# An antibody Fv against a cupin protein, substitution by substitution

The target was a mannose-6-phosphate isomerase-like protein of the cupin superfamily.

Target sequence: MGERFQVKRIQVKPRAKLSVQLHRHRAEHWVVVQGVAEVLNGDKTMTLLENESTYIPIGAKHALSNPSDTELLEIIEVQTGSYLGEDDIVRFEDDYGRV

Starting Fv: VH: QVQLQESGPGLVAPSQSLSITCTVSGFSLTDNHVNWVRQPPGKGLEWLGMITKSGSKYYNSALKSRLSISKDNSKSQVFLKMNSLHTDDTARYYCARIPSKSMDYWGQGTTVTVSS VL: DIVLTQSPASLSASVGETVTITCRASGNIDELKAWYQQKQGKSPQLLVYYTDNLEDGVPSRFSGSGSGTQYSLKINSLQPDDFGSYYCQHGPVPWTFGGGTKLEIK

Computed backbone of the complex, before any changes:
């Protein structure tokens, strides 16, 4: 039986952004532990304070950015699903996502 | 019982610096964000900045170059400093907490008059 | 940054009337973070959070509603204690207040 969860700490430097992505076999739970997060979750954009969280369903486009010029952003990501391999990722370009 | 109380200088000359202390009780600064808000006489509310539970700091972009927020968790105190005061900085200054929702408790405020 | 426009800027009403104060956001928001009441010479007090949730101890004659860009605070059966200023708020970072609505006794 495989592990059905994985926990990661993600640190995002000032002004940094993670690319838009989705996963086909896992969901993600994000909890902000330090700083302020700008989040894309499906078609929604939101700003999360410390202790706030969001659920990212399987297949939902999502992105994470740190809007601060000076402060570190740190989140805890809990991955759940039948397959948690790092190869389960689809990435998109920020220039409108066309290839 | 949750309380916040601001303590400031009252009267300050233009071009000088303002320092205000928010002393809190009934809650921990490690579990709550604290915000600074001001209100000029007869005017509305203006957000100045926030210090988070973890100590991260965020400022009103129009005032950012003049503002500094810090805290001492062990003394239950949050500090606001504003440099290069103008007469337009005359206002009542509040601190307010955010535990998990909006600003649910506010101090009574302290009036600061900037006058030569 | 989201800008909040409140209307009316001032309002006169009698005890027992029902009034509605509006708050328009400059873009779609998921929910309005708060409504505050400020009585003359006092600190603001939280009335409603997350569009329509009443803070504990707030009378049920207050209610919030709205979605997208349009939000409202309704006060049924005005009491003498309800006169003062009202502010809507959005956030976080920046935390933005509406310009306020002054509610006066007629």
């Amino acid at each position: 039986m495989g592990e059905r969860f994985q926990v990661k700490r993600i640190q995002v430097k000032p002004r940094a952004k993670l690319s838009v992505q989705l996963h086909r076999h896992r969901a993600e739970h994000w909890v902000v532990v330090q700083g302020v997060a700008e989040v894309l979750n499906g078609d929604k954009t939101m700003t999360l304070l410390e202790n706030e969280s969001t659920y990212i369903p399987i297949g939902a486009k999502h992105a994470l950015s740190n809007p601060s010029d000076t402060e570190l952003l740190e989140i805890i990501e809990v991955q759940t699903g039948s397959y948690l391999g790092e190869d389960d990722i689809v990435r998109f370009e920020d220039d409108y996502g066309r290839v | 019982q949750v309380q916040l109380q601001e303590s400031g200088p009252g009267l300050v000359a233009p071009s000088q610096s303002l320092s205000i202390t928010c002393t809190v009780s009934g809650f921990s600064l490690t579990d709550n964000h604290v915000n600074w808000v001001r209100q000029p006489p007869g005017k509305g509310l203006e957000w100045l900045g926030m210090i988070t539970k973890s100590g991260s700091k965020y400022y009103n972009s129009a005032l950012k170059s003049r503002l500094s927020i810090s805290k001492d968790n062990s003394k239950s105190q949050v500090f606001l400093k504003m440099n290069s005061l103008h007469t337009d900085d005359t206002a009542r200054y509040y601190c307010a907490r955010i535990p998990s929702k909006s600003m649910d408790y506010w101090g009574q405020g302290t009036t600061v008059t900037v006058s030569s | 940054d989201i800008v909040l426009t409140q209307s009316p800027a001032s309002l006169s009403a009698s005890v027992g009337e029902t009034v509605t104060i509006t708050c328009r956001a400059s873009g779609n928001i998921d929910e309005l973070k708060a409504w505050y009441q400020q009585k003359q010479g006092k600190s603001p007090q939280l009335l409603v959070y997350y569009t329509d949730n009443l803070e504990d101890g707030v009378p049920s004659r207050f209610s919030g509603s709205g979605s997208g860009t349009q939000y409202s605070l309704k006060i049924n059966s005005l009491q003498p204690d309800d006169f003062g200023s009202y502010y809507c708020q959005h956030g976080p970072v920046p935390w933005t207040f509406g310009g306020g609505t002054k509610l006066e006794i007629k």

Binder residues carry H: or L: for the heavy or light chain, numbered sequentially along each, and target residues have no prefix. Nothing was measured in the lab: structures and outcomes alike were computed.

The starting Fv sat mainly on target loops. CDR-H2 ran alongside E50, G35, V36 and E71, while H:H33 lay against L49 and E50. Framework residue H:K64 formed a salt bridge with D69, and L:P92 rested on T47 and L49. This design was the first reference, the best so far against which each variant was compared.

## Round 1

Two CDR-H2 substitutions came together: S to V at position H:56 and Y to F at position H:58. The serine had touched E71; the tyrosine had covered G35, V36 and E71 and hydrogen-bonded to the V36 backbone.

The pair had a roughly neutral influence on predicted binding and was not kept. Valine reached Q34, G35 and E71, while phenylalanine lay against V36, P67 and S68. New packing may have offset the lost hydrogen bond.

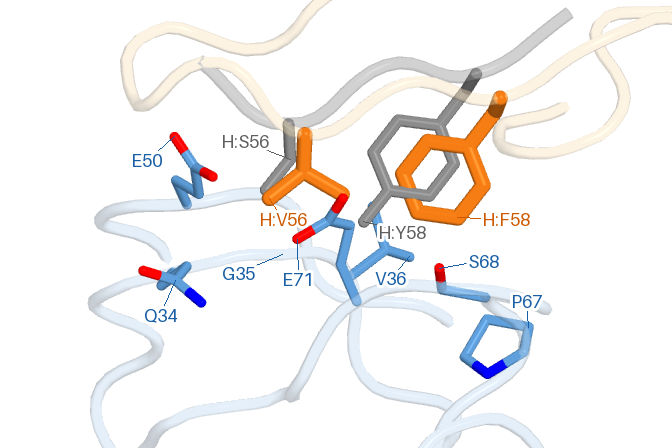
H:S56V and H:Y58F near Q34, G35, V36 and E71, with old side chains gray, new ones orange and target residues blue. Here and below, any dashes link polar atoms that lie close in one sampled model; the discussion ignores those that don't recur across predictions.

## Round 2

T to R at position H:52 replaced a CDR-H2 hydrogen-bond partner of E50, and V to I at position L:93 enlarged a CDR-L3 residue that grazed V36.

Relative to the reference, predicted binding was about the same, and neither was retained. Arginine formed salt bridges with E50 and E71, and isoleucine met V36 and T47. The pose shifted, with H:S54 trading E50 for E71, so the gains seemed to replace existing interactions.

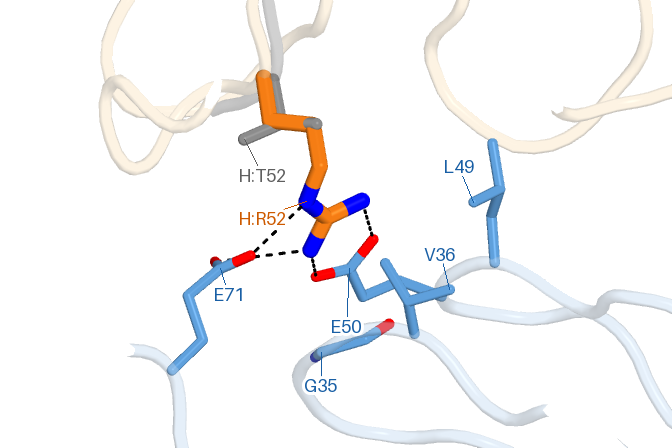
H:T52R near E50 and E71, with the old binder laid onto the new pose.

## Round 3

Y to K at position H:58 exchanged the ring covering G35, V36 and E71 for a flexible, charged chain.

The variant was predicted to bind far less strongly and could not be placed with confidence. Despite the acid nearby, lysine was probably a poor substitute for a flat surface against glycine and valine.

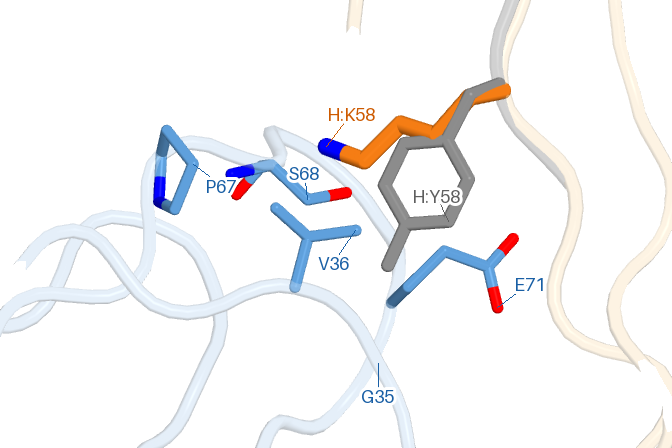
H:Y58K near G35, V36 and E71, laid onto the earlier pose.

## Round 4

H to R at position H:33, in CDR-H1, accompanied P to N at position L:92, in CDR-L3. Histidine had contacted L49 and E50, and proline T47 and L49.

After these substitutions, the model showed a large loss in affinity and no reliable pose. Both could have disturbed packing around L49, but their effects could not be separated.

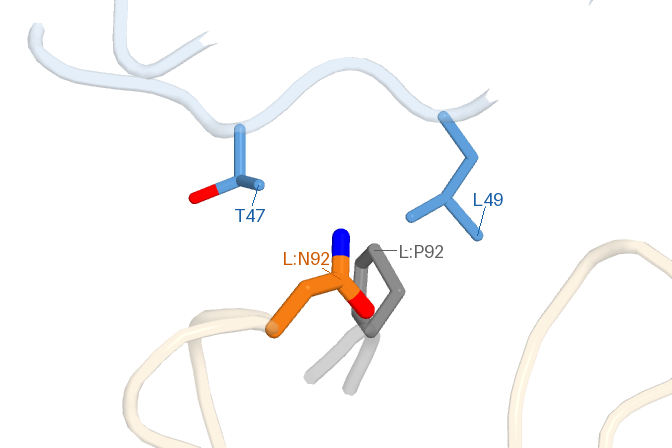
L:P92N beside T47 and L49.

## Round 5

S to K at position H:56 put a positive charge where serine had touched E71.

This strongly disfavored predicted binding, leaving the pose uncertain. An opposite charge was evidently not enough; the site may have been too confined for a long, charged side chain.

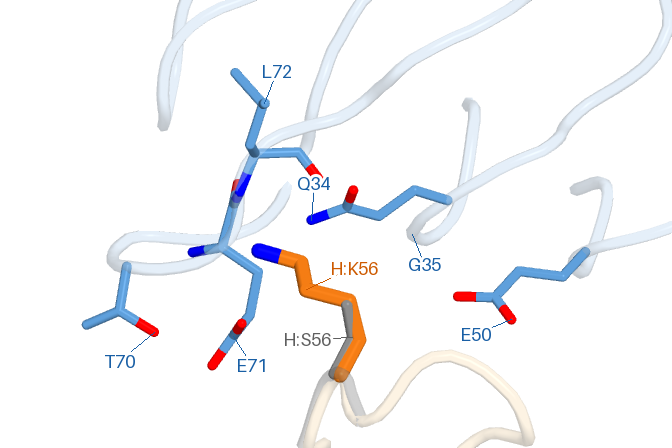
H:S56K near Q34, G35 and E71, laid onto the earlier pose.

## Round 6

S to D at position H:54 altered a CDR-H2 residue whose backbone and hydroxyl hydrogen-bonded to E50.

Relative to the reference, predicted binding was far worse, with no dependable placement. Aspartate probably repelled E50, and its charged side chain could not donate a hydrogen bond.

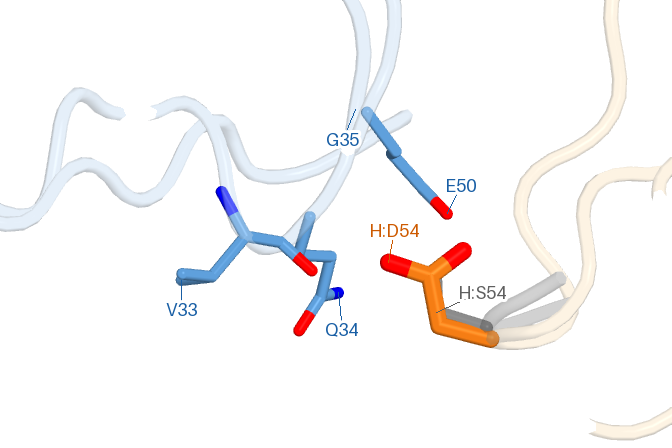
H:S54D near G35 and E50, laid onto the earlier pose.

## Round 7

S to Y at position H:56 introduced an aromatic ring at the serine's contact with E71.

The variant was predicted to bind less strongly. Tyrosine hydrogen-bonded to Q34 and lay against G35 and E71, while L:D30 picked up M46. These added contacts did not explain the decline, though bulk may again have been a problem.

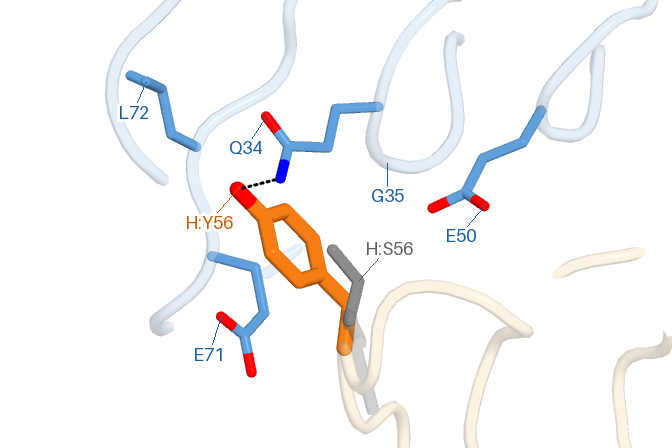
H:S56Y beside Q34, G35 and E71.

## Round 8

S to D at position H:54 was paired with P to K at position L:92, replacing the serine bonded to E50 and the proline on T47 and L49.

The computed affinity fell steeply, and no convincing pose emerged. Aspartate alone had done the same, so this revealed little about the lysine.

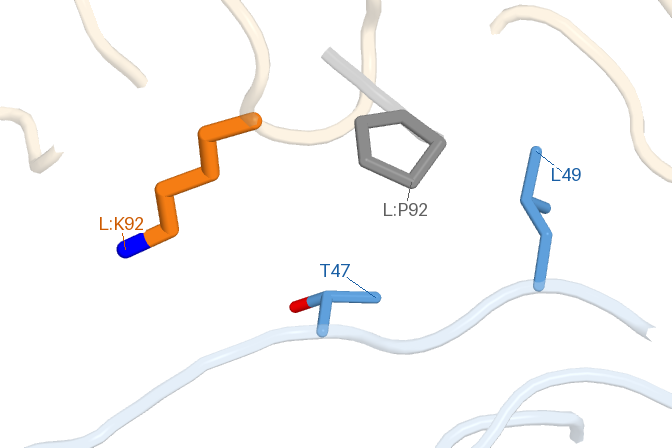
L:P92K near T47 and L49, laid onto the earlier pose.

## Round 9

P to V at position L:92 set a different small, nonpolar residue where proline met T47 and L49.

This disfavored predicted binding. Valine kept the same partners, and some contacts appeared elsewhere, so missing contacts were not the explanation. Proline's constraint on the shape of CDR-L3 may have mattered.

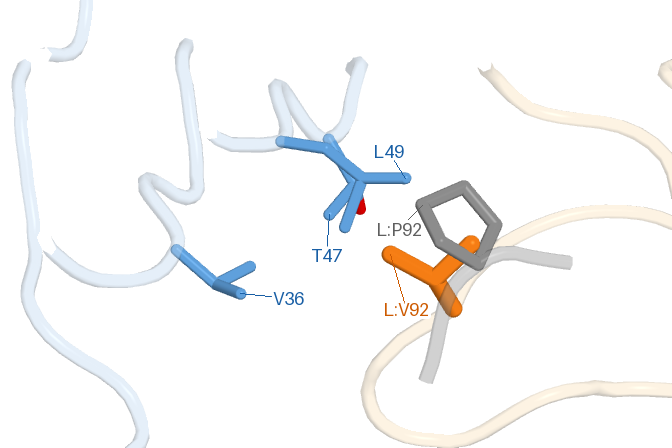
L:P92V near V36, T47 and L49.

## Round 10

T to Y at position H:52 replaced the threonine hydrogen-bonded to E50 with a larger hydroxyl-bearing residue.

Relative to the reference, modelled binding was much worse, and the pose was unresolved. The rigid ring probably carried the hydroxyl out of position, whereas flexible arginine had still reached E50.

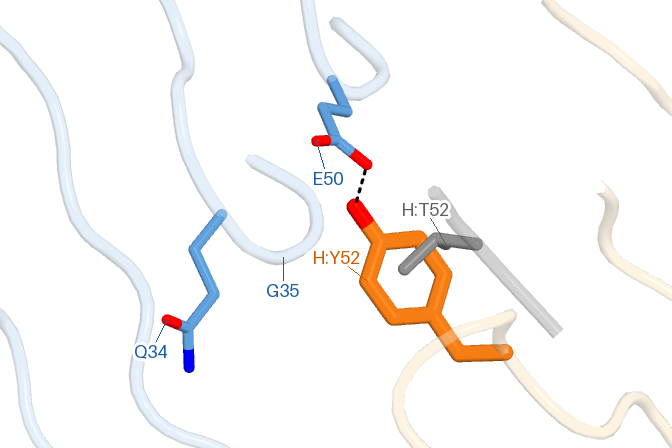
H:T52Y near Q34, G35 and E50.

## Round 11

Y to I at position H:58 put a branched aliphatic side chain in place of the ring on G35, V36 and E71.

The variant was expected to bind less strongly. Isoleucine touched V36 and S68 but gave up G35, E71 and the backbone hydrogen bond. Alongside the phenylalanine and lysine results, this suggested a preference for an aromatic ring.

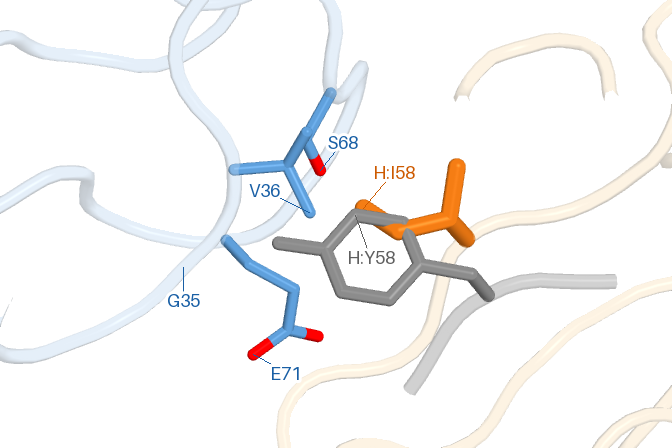
H:Y58I near G35, V36, S68 and E71.

## Round 12

S to E at position H:56 and P to D at position L:92 introduced acids where serine had met E71 and proline had met T47 and L49.

The model then showed a large loss in affinity and no trustworthy pose. Repulsion from E71 and a charge against L49 were both plausible causes.

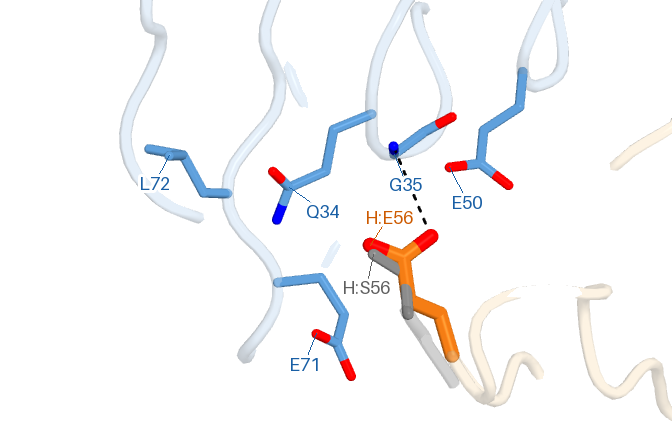
H:S56E near Q34, E50 and E71.

## Round 13

S to T at position H:54 added a methyl group to the serine bonded to E50. With it came K to H at position H:101, a CDR-H3 site without steady target contact.

Together they favored predicted binding, and the variant became the reference. Threonine preserved the hydrogen bonding and added packing against E50, while histidine brushed E52. The H:K57 backbone also bonded to E71, and L:W95 reached L49. A snugger CDR-H2 was a plausible reason, though neither substitution was tested alone.

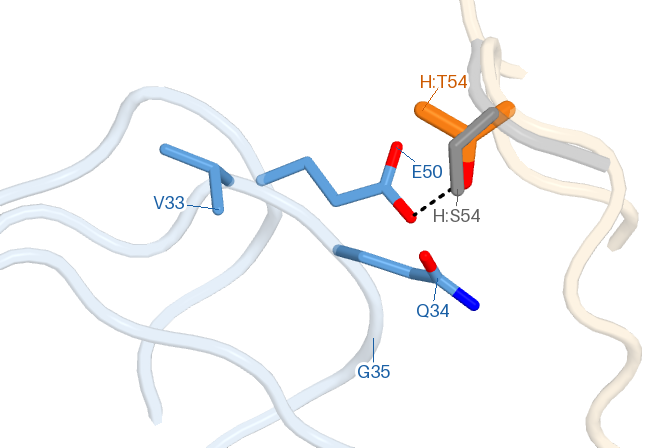
H:S54T near Q34, G35 and E50.

## Round 14

T to I at position H:52 removed the hydroxyl bonded to E50 while keeping the branched shape.

Relative to the new reference, predicted binding was far worse. Isoleucine still touched E50, but without a hydrogen bond, and the backbone bonds from H:T54 to E50 and H:K57 to E71 vanished too. A new salt bridge between L:K33 and E52 did not compensate. A well-placed polar group here apparently helped seat the whole loop.

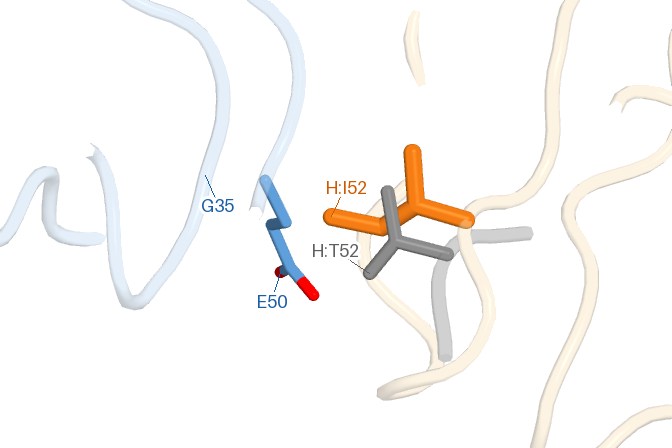
H:T52I beside G35 and E50.

## Round 15

D to P at position L:30 replaced a CDR-L1 aspartate that formed a salt bridge with K44.

The variant was predicted to bind far less strongly. Proline made no lasting target contact, and the bond from H:K57 to E71 disappeared. Losing the charge pair, distorting the loop, or both could have been responsible.

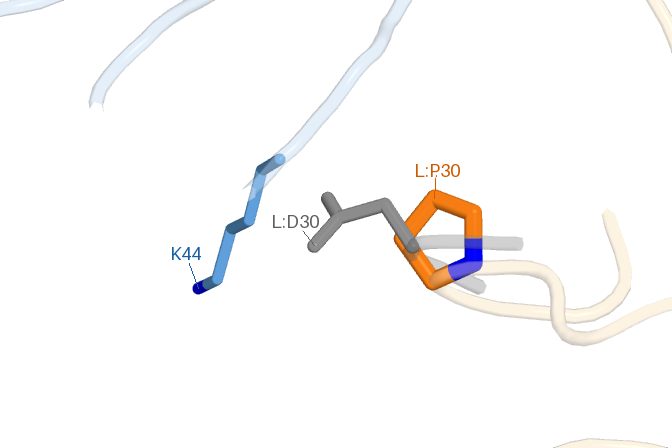
L:D30P near K44.

## Round 16

S to N at position H:100 enlarged a CDR-H3 residue that only skimmed L49 and E52.

Predicted affinity stayed about level with the reference, and serine was retained. Asparagine merely grazed L49, so little seemed to have been gained or lost.

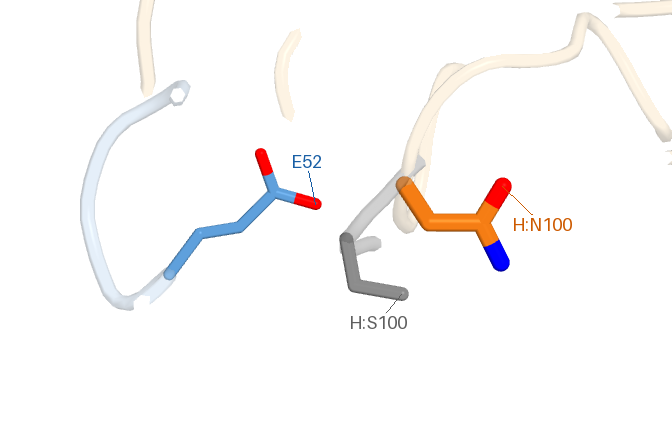
H:S100N near E52.

## Round 17

H to Q at position H:101 replaced the histidine that brushed E52.

This favored predicted binding and was carried forward. Glutamine lay against E52 and hydrogen-bonded to it and to the T47 backbone, although L:W95 lost touch with L49. The flexible amide probably reached polar partners that the ring could not.

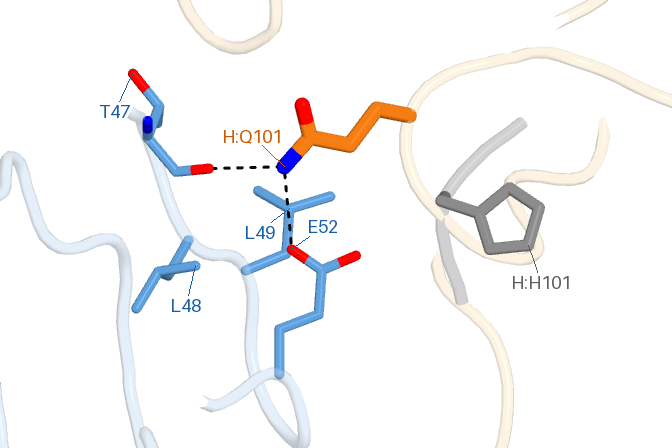
H:H101Q near T47, L49 and E52.

## Round 18

K to M at position H:53 removed the charge from a CDR-H2 residue lying against E50.

Relative to the reference, predicted binding was better, and the substitution was kept. Methionine contacted N51 as well as E50. Lysine had made no salt bridge there, so a neutral chain of similar length probably offered more packing at little electrostatic cost.

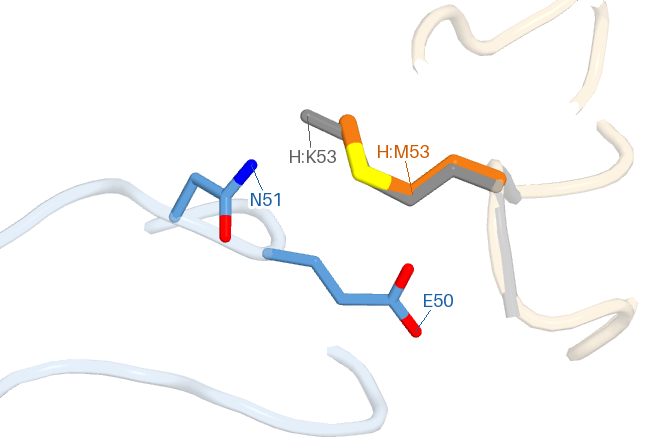
H:K53M beside E50 and N51.

## What the target wanted

The best design overall came from round 18 and carried H:K53M, H:S54T and H:K101Q. It was predicted to bind far better than the start, with a confidently modelled interface.

Final Fv: VH: QVQLQESGPGLVAPSQSLSITCTVSGFSLTDNHVNWVRQPPGKGLEWLGMITMTGSKYYNSALKSRLSISKDNSKSQVFLKMNSLHTDDTARYYCARIPSQSMDYWGQGTTVTVSS VL: DIVLTQSPASLSASVGETVTITCRASGNIDELKAWYQQKQGKSPQLLVYYTDNLEDGVPSRFSGSGSGTQYSLKINSLQPDDFGSYYCQHGPVPWTFGGGTKLEIK

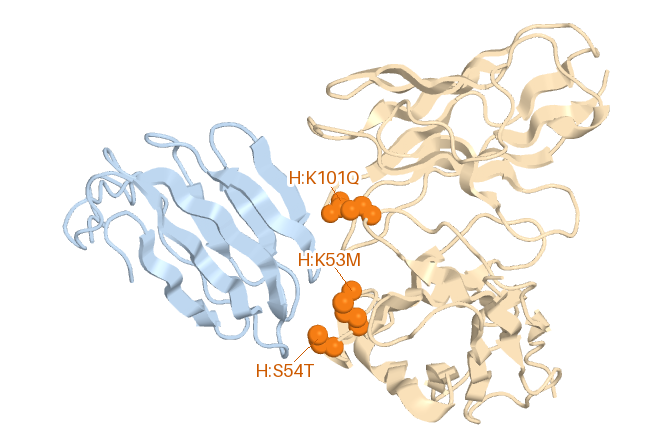
The final complex, with the target pale blue, the binder pale orange and side chains differing from the start as orange spheres.

The predictions favored a binder built around E50, with small hydroxyl-bearing residues at H:52 and H:54 and methionine packing alongside at H:53. They also favored a small, neutral residue at H:56, an aromatic ring at H:58 over V36, and glutamine at H:101 bridging T47 and E52. On the light chain, they supported keeping proline at L:92 against T47 and L49, and aspartate at L:30 beside K44. H:H33 and H:K64 remained in contact, but neither was tested alone.

The predictions disfavored an acid at H:54, a nonpolar or aromatic residue at H:52, bulk at H:56 and proline at L:30. Although the site was acidic, lysine at H:56 or H:58 fared badly. The predicted gains came from neutral side chains that added packing or hydrogen bonds while preserving the hold on E50.